# Side chains at the interface of a minibinder and a CheW-like protein

The target, a CheW-like domain-containing protein from Gammaproteobacteria: MAAGPVAGAHQPRRTVRMADALESLNGLIVPLAEQPLLLPNVAVAELVGYRLTQPAEQGPDWFLGWTRWREQQVPLIDPERLLQQKPLTTERPAPRVLVLNALGRHAGLGFIGLRVYGIPRSRKVLRGEIETAGPASTYVQQPVHLAEESQALLIPDLLAIEQSLVEAGLVNARA

The starting minibinder, 64 residues long: MSEELKEIVKKAAKRFLGPDLPAGEEPEAFQEFKEELKKQGYSEDEIREVKRELFKEFERFAKQ

Folding the sequences together gives this model.
Amino acid sequence: MAAGPVAGAHQPRRTVRMADALESLNGLIVPLAEQPLLLPNVAVAELVGYRLTQPAEQGPDWFLGWTRWREQQVPLIDPERLLQQKPLTTERPAPRVLVLNALGRHAGLGFIGLRVYGIPRSRKVLRGEIETAGPASTYVQQPVHLAEESQALLIPDLLAIEQSLVEAGLVNARA
Amino acid sequence: MSEELKEIVKKAAKRFLGPDLPAGEEPEAFQEFKEELKKQGYSEDEIREVKRELFKEFERFAKQ
């Protein structure tokens, strides 16, 4: 329960954001090697087979290189390293690329590819079922638990990820 | 963001984040929505801002 208004409330009117009024949302559970992600469906452009057309020669360790998707060069990243999951050597299915719509303002970054391990699945998420599963971190907006899901899910901070790509100069060279 | 874009974000959040969108058709429906905004004269930057606000609304929903 949040504490009452700090310092006695120069209250705005009752402004209700649309997401705050919703009782449920459709989410997409994205399998990674360890903990899965939880994303809104609108974040995803396409799931395709794994392709690393231009392996990284420079850049941070979570940048795998470039993949070509629909005649575009898309930066391909390793979300396990980016999200600081343990890079355990376990047997796992062949990876795929989940192409996400970039959300930031940089014109040279229209899409981001994530290396993922499986096919994302749709999941209706009720507001009352969400529980915090840990603190936010640099690239994780919120870890959460959902009912009947055995693993915590990570909601990534896509804008922070995009900003790191821009700051590293890993944007479309022909943008 | 203009008041017009704020209303667009509100409608889009209800349509695309809510439970009523048919499963598996979300990318096509959202693409058609973006194309309609282009026909109405919104810029690529404005459409990108709508996408950004939809993700922010999803994040706010996930916070307790």
């Amino acid at each position: 329960m949040a504490a009452g208004p700090v310092a006695g409330a120069h209250q705005p009117r009752r402004t209700v954001r649309m997401a705050d009024a919703l009782e449920s949302l459709n989410g997409l559970i994205v399998p990674l090697a360890e903990q899965p992600l939880l994303l809104p469906n609108v974040a995803v452009a396409e799931l395709v087979g794994y392709r690393l057309t231009q392996p990284a020669e420079q850049g941070p360790d979570w940048f795998l290189g470039w993949t070509r998707w629909r005649e575009q060069q898309v930066p391909l990243i390793d979300p396990e390293r980016l999200l600081q999951q343990k890079p355990l050597t376990t047997e796992r299915p062949a990876p795929r690329v989940l192409v996400l719509n970039a959300l930031g303002r940089h014109a040279g970054l229209g899409f981001i590819g994530l290396r993922v391990y499986g096919i994302p699945r749709s999941r209706k998420v009720l507001r009352g079922e969400i529980e915090t599963a840990g603190p936010a971190s640099t690239y994780v907006q919120q870890p959460v638990h959902l009912a009947e899901e055995s693993q915590a899910l990570l909601i990534p901070d896509l804008l922070a990820i995009e900003q790191s790509l821009v700051e590293a100069g890993l944007v479309n060279a022909r943008a | 963001m203009s008041e017009e874009l704020k209303e667009i974000v509100k409608k889009a959040a209800k349509r695309f984040l809510g439970p009523d969108l048919p499963a598996g058709e979300e990318p096509e429906a959202f693409q058609e929505f973006k194309e309609e905004l282009k026909k109405q004269g919104y810029s690529e930057d404005e459409i990108r801002e709508v996408k950004r606000e939809l993700f922010k609304e999803f994040e706010r929903f996930a916070k307790q």

The binder had three helices. Helix 3 lay across a largely nonpolar target surface that included L25, L38, L39, P40 and A43, reaching the target's L103 loop on one side and its V125 and I130 on the other. Helices 1 and 2 met target M18, N26, N41 and V42.

All structures and outcomes here were computed by prediction, and binding was never measured. Each candidate was compared with the baseline, the best design up to that point. Edits always refer to the binder, and target residues are labelled as such.

## Helix 2 and the loop leading into it

The first candidate combined G18->H, E26->I and F30->L. The backbone of G18 had hydrogen-bonded to target N26, E26 had packed against and hydrogen-bonded to target N41, and F30 had rested on target V42. The candidate was predicted to bind about as well as the baseline, and its edits were not kept.

H18 only grazed target N26, while I26 and L30 still packed against target N41 and V42. Elsewhere, binder P19 gained contact with target S24 and K124, and binder R48 bonded to the backbone of target L109. Gains and losses may have cancelled.

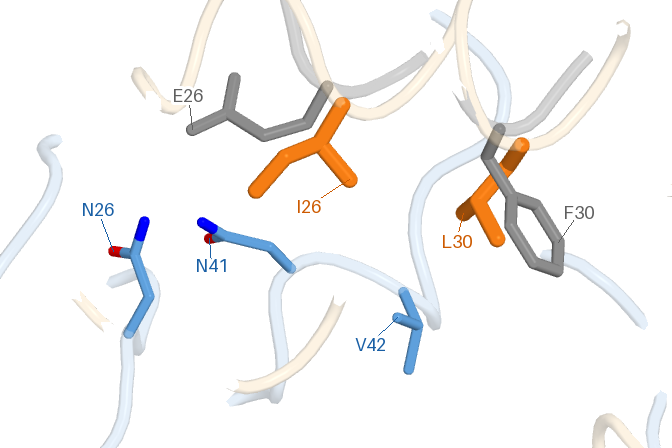
E26->I and F30->L are shown near target N26, N41 and V42, with old side chains in gray, new ones in orange and target residues in blue. Only one of the repeated predictions is pictured each time, with dashes for its possible hydrogen bonds; some don't hold up in repeat predictions, and the text doesn't count them.

P27->I replaced a helix 2 proline that had only brushed target V44 and A45. The edit was predicted to improve binding and entered the baseline. Isoleucine packed against both residues and against target N41, so its larger nonpolar side chain probably filled space that proline had left open. Other contacts appeared too: binder K34 hydrogen-bonded to target N101, R48 bonded to the backbone of target L109, and P19 met target K124.

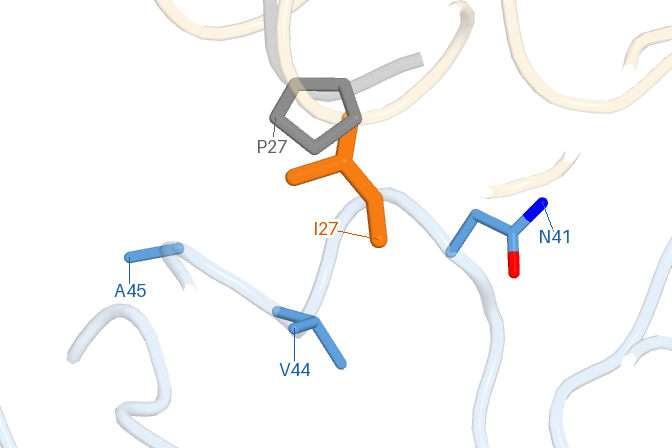
P27->I is shown beside target N41, V44 and A45.

In the loop before helix 2, P19->F changed a proline that lay against target S24 and K124. This candidate was inferior by the score and was set aside. Phenylalanine made only glancing contact with target N26, and the backbone of binder L21 lost its hydrogen bond to that residue. The bulky ring probably fitted this turn poorly, displacing the loop without finding a surface of its own.

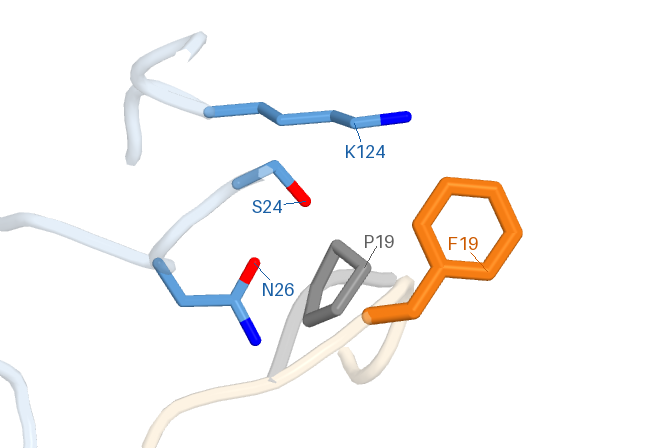
P19->F is shown with target S24, N26 and K124.

## Helix 3 and its neighbours across the nonpolar surface

A62->V enlarged a helix 3 alanine that scarcely reached target I130, V144 and I155. Predicted binding was essentially unchanged, so alanine stayed. Valine settled against target I130 and I155, but binder I27 lost contact with target N41. Closer local packing did not amount to a better interface overall.

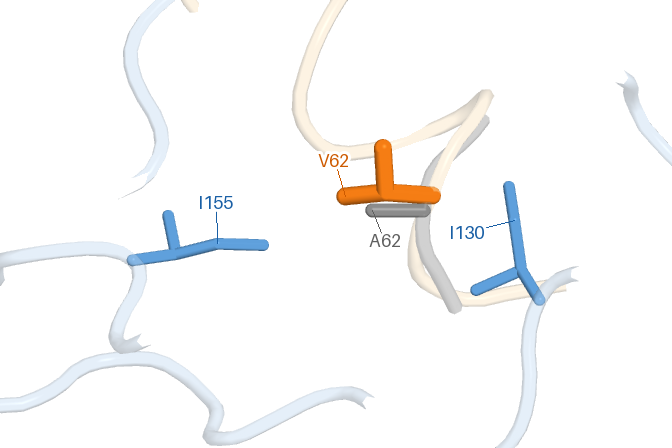
A62->V is shown next to target I130 and I155.

The next candidate carried D20->Y, K34->Y and F58->M. Binder D20 had lightly touched target K124, K34 had hydrogen-bonded to target N101, and F58 had sat among target L25, L38, L39, P40 and I155. It was predicted to bind far worse and was dropped.

The binder could not be placed reliably on the target, leaving no new contacts to interpret. Exchanging a rigid ring for flexible methionine in a hydrophobic pocket was a plausible cause, but either tyrosine could also have been responsible.

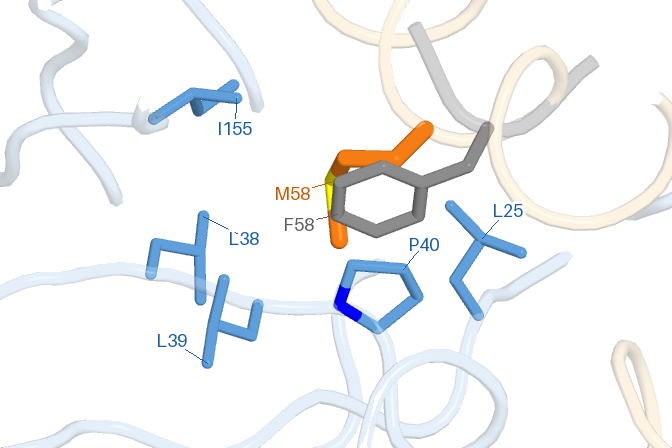
F58->M is shown with target L25, L38, L39, P40 and I155.

K10->F, R48->L and Q64->R were tried together. K10 and Q64 had made marginal contact with target M18 and R127, respectively, whereas R48 had hydrogen-bonded to the backbone of target G104, H106 and L109. The combination was predicted to impair binding, and the baseline stood.

All three new side chains found partners: F10 on target M18, L48 on target L103 and R105, and R64 on target I130. However, a leucine side chain cannot donate hydrogen bonds to backbone carbonyls as arginine does. That loss may have outweighed the added packing, although binder F58 also lost contact with target I155 and no edit was isolated.

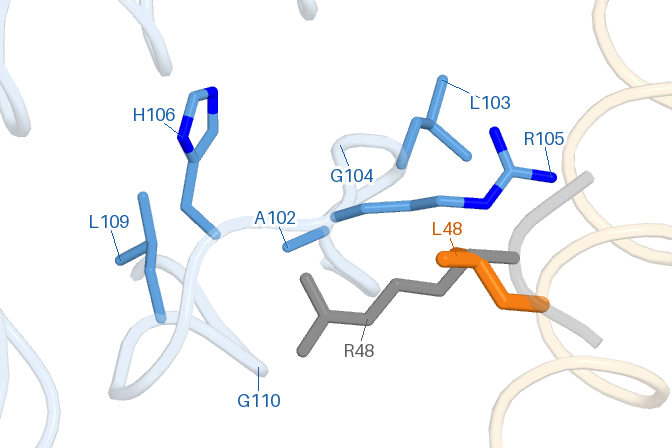
R48->L is shown against the target loop containing L103, G104, R105, H106 and L109.

Another candidate joined P19->G, F55->V and F61->W. P19 had touched target S24 and K124, and F55 had covered target L39, P40, A43, L103 and L158. F61 had nestled among target L22 to L25, V125 to R127 and I130. This candidate was far superior by the score, and all three edits were carried forward.

The backbone of G19 now hydrogen-bonded to target N26. V55 retained contact with target P40, A43 and L103, and W61 occupied much the same pocket as before while bonding to the backbone of target L22. Nearby hydrogen bonds were rearranged: the binder's F16 backbone engaged target N26 and N41, its L21 released target N26, and its E26 switched from target N41 to S122. Glycine's flexibility or valine's smaller size may have let the binder seat differently, but this candidate could not apportion the credit.

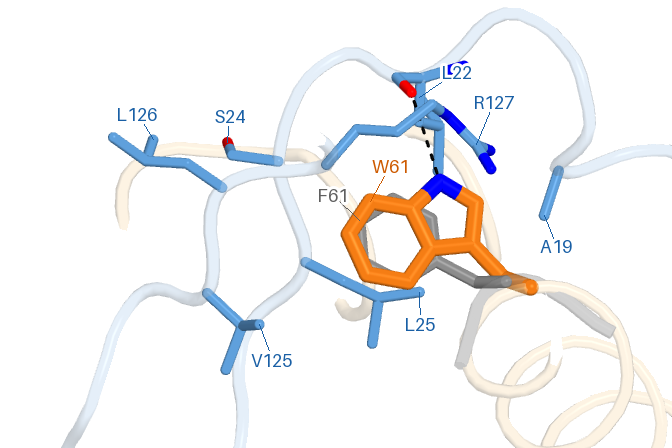
F61->W is shown among target A19, L22, S24, L25 and V125 to R127.

W61->F then reversed one of those edits, removing the ring NH that could bond to the backbone of target L22. The result was level with the baseline by the score, and tryptophan was retained. Phenylalanine filled the same pocket and also touched target E23 and I130, while hydrogen bonds around target N26 and N41 shifted again. Either aromatic ring evidently served, which suggested that the preceding large gain came mainly from P19->G, F55->V or both.

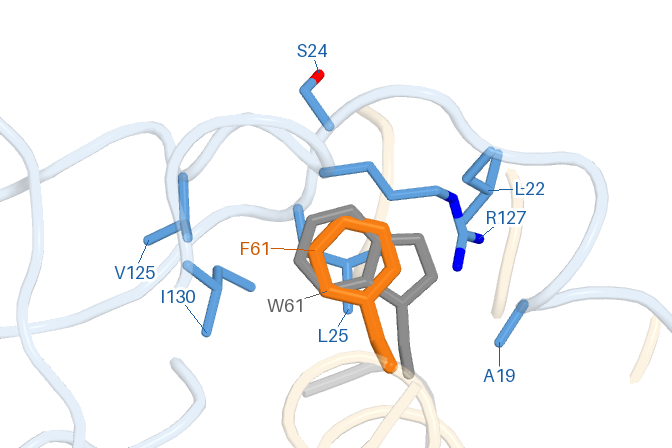
W61->F is shown among target A19, L22, S24, L25, V125, R127 and I130.

L54->N put a polar amide in place of a leucine that leaned on target V42. The candidate was predicted to bind worse, and leucine remained. Asparagine hardly reached that valine, and binder F58 lost contact with target I155, although W61 gained target I130. The likely cost was lost hydrophobic packing, since a valine side chain offers an amide no hydrogen-bonding partner.

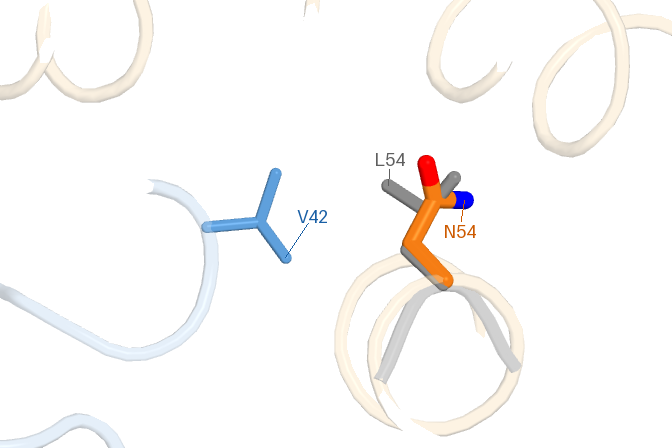
L54->N is shown opposite target V42.

## Polar contacts and the target's L103 loop

D20->W, E26->N and R48->T each removed a charge. Binder D20 had formed a salt bridge with target K124, and E26 had touched target N41 and bonded to target S122. R48 had lain along target A102 and L103 while bonding to the backbone of that loop. Together the edits were predicted to impair binding, and none was adopted.

W20 spread over target N26 and S122 to K124, the binder's new N26 stayed against target N41, and T48 touched only target L103. The new packing and the backbone bonds gained by binder L21 apparently did not repay the lost polar contacts, though the individual costs could not be separated.

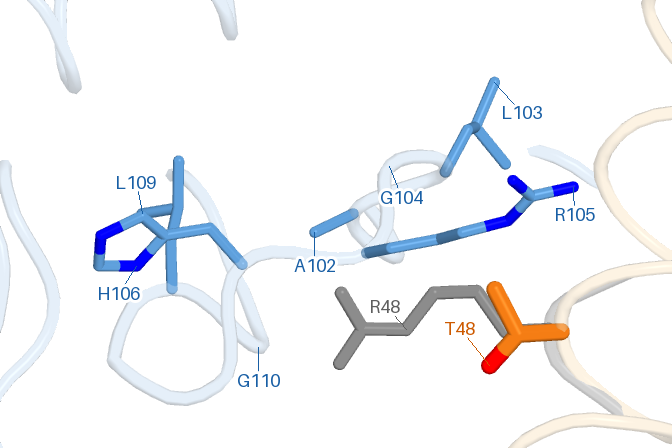
R48->T is shown with target A102 to H106, L109 and G110.

R60->K exchanged one positive side chain for another at a position that only skimmed target R17. Predicted binding hardly moved, and the baseline kept arginine. Lysine made no consistent contact with the target, as would be expected at a position that contributed little.

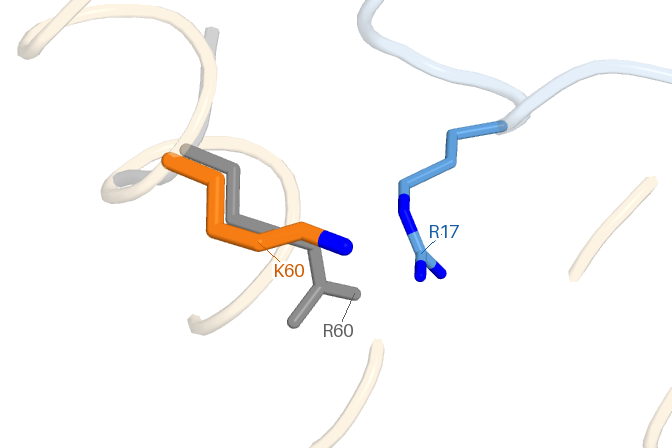
R60->K is shown near target R17.

R48->W changed only the arginine that packed along target A102 and L103 and bonded to the backbone of target G104, H106 and L109. It was inferior by the score and was not kept. Tryptophan lay against target L103, G104 and R105 without reproducing those bonds, and binder R52 lost its own bond to the backbone of target L103.

This single edit supported what the leucine and threonine combinations had only suggested. The loop seemed to favor arginine's long reach and fan of hydrogen-bond donors, which none of the replacements could supply.

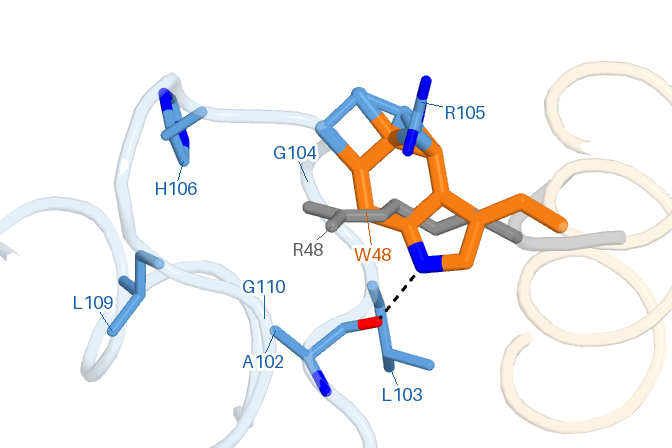
R48->W is shown beside target A102 to H106, L109 and G110.

One helical turn along, K51->T shortened a lysine that had rested against target N101. The candidate was predicted to bind better and became the baseline. Threonine packed against target L103 instead, while the backbone of binder F16 lost its bond to target N41. A compact side chain with a methyl group may have suited the leucine surface, and removing a positive charge near binder R48 and R52 may also have helped.

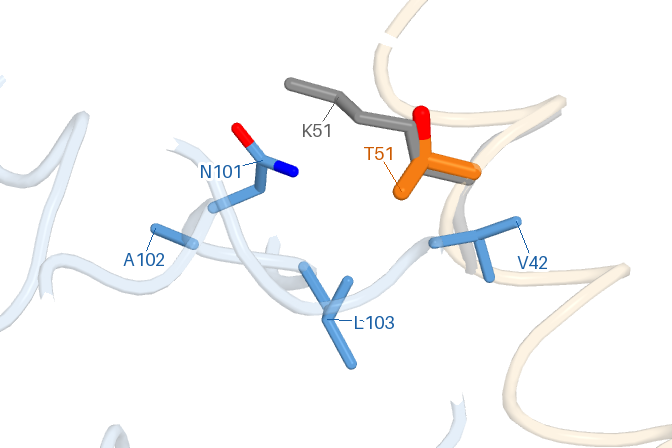
K51->T is shown with target V42, N101, A102 and L103.

## Around the rim of the site

A62->I placed a larger branched side chain where alanine's backbone now hydrogen-bonded to target Q142. It was predicted to leave binding about the same and was not adopted. Isoleucine reached target I130 and I155, but the backbone bond disappeared, as did the contact between binder F58 and target I155. As with valine, extra bulk here seemed to trade one contact for another.

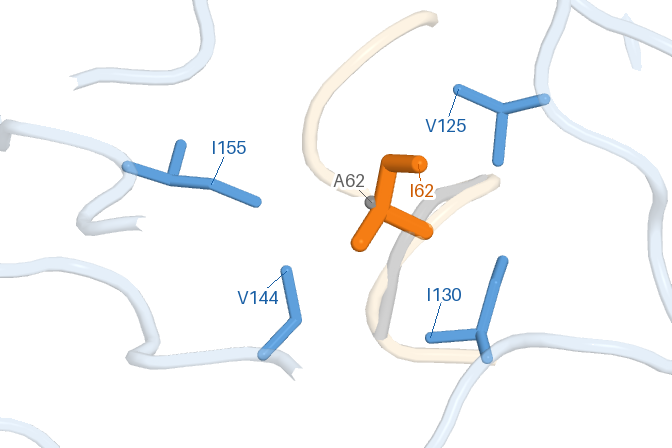
A62->I is shown among target V125, I130, V144 and I155.

E57->D shortened an acidic side chain that lay against target M18. The two designs were comparable by the score, so glutamate stayed. Aspartate formed a salt bridge with target R17 and touched target A19, while binder A13 and K14 picked up target M18. Salt bridges near solvent often yield little because both charges are already well hydrated, which may explain the lack of gain.

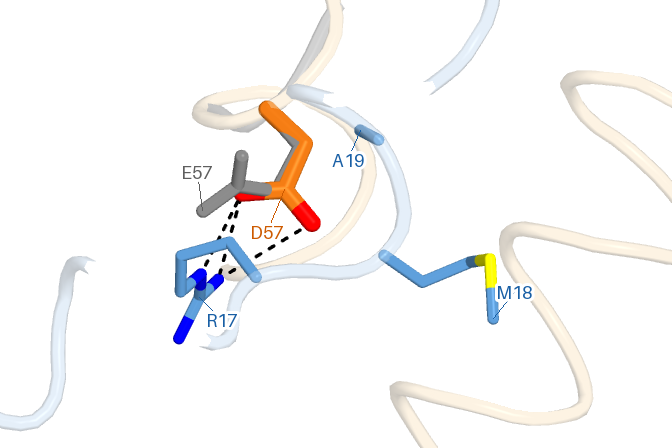
E57->D is shown alongside target R17, M18 and A19.

K63->Q neutralized a lysine that both packed against and hydrogen-bonded to target Q141. The candidate was predicted to bind much like the baseline, which remained in place. Glutamine preserved the hydrogen bond without the packing, suggesting that this contact did not need a positive charge.

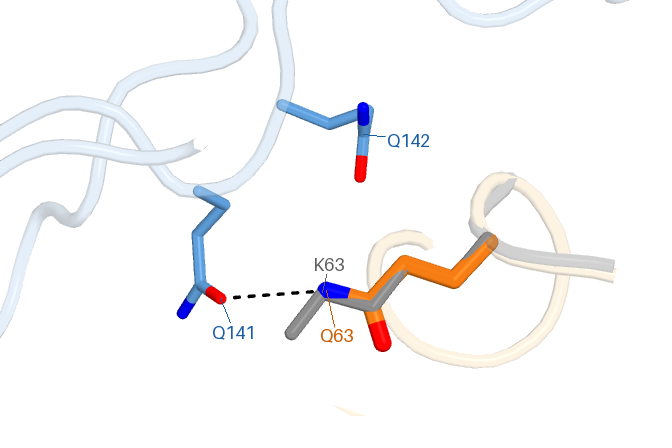
K63->Q is shown next to target Q141 and Q142.

On helix 2, F30->W enlarged the ring that rested on target V42. The edit made no appreciable difference to predicted binding and was left out. Tryptophan kept the packing and added a hydrogen bond to the backbone of target V42. That bond may simply have replaced bonds to water, as could also have happened at binder position 61.

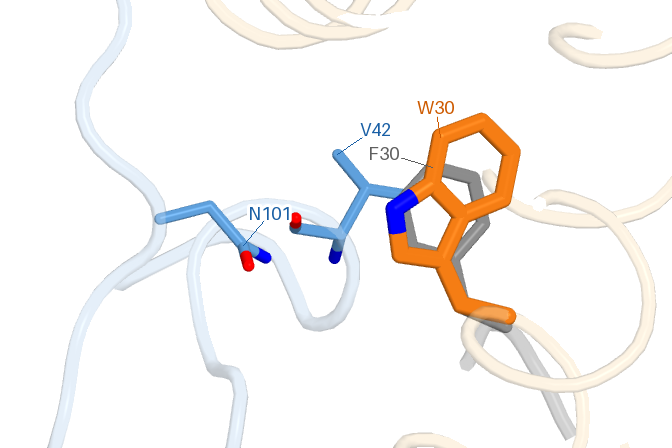
F30->W is shown with target V42 and N101.

## The interface as a whole

The best design overall carried P19->G, P27->I, K51->T, F55->V and F61->W. It was predicted to bind far better than the start, and its interface was modelled with confidence.

Its sequence: MSEELKEIVKKAAKRFLGGDLPAGEEIEAFQEFKEELKKQGYSEDEIREVTRELVKEFERWAKQ

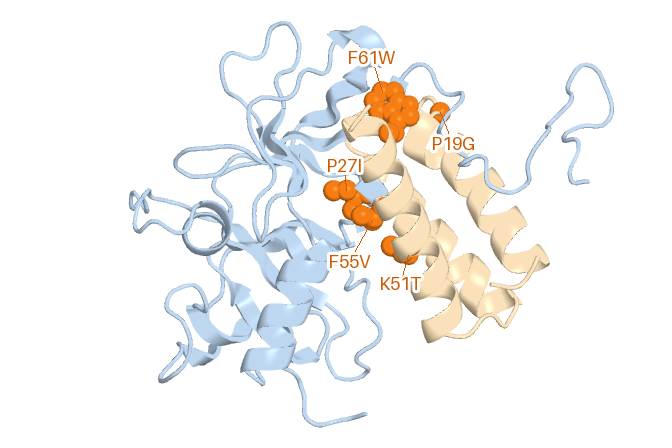
The whole final complex is shown with the target in pale blue, the binder in pale orange and the side chains that differ from the start as orange spheres.

The predictions favored a nonpolar face on helix 3, with L54 against target V42, F58 in the pocket around target L25 and L39, and either phenylalanine or tryptophan at position 61. The case for F58 rested on its contacts and a combined edit. Isoleucine was favored at binder position 27, beside target V44 and A45. At the target's L103 loop, the preferred residues were arginine at 48 to bond with the backbone and compact threonine at 51. Glycine at 19, near target N26, and valine at 55 were favored together, with their separate shares unresolved.

The changes tried at binder positions 30, 57, 60, 62 and 63 made little difference, even when they added a contact. The predictions argued against a bulky ring at 19, a polar amide at 54, and giving up the hydrogen bonds of R48 in exchange for packing alone.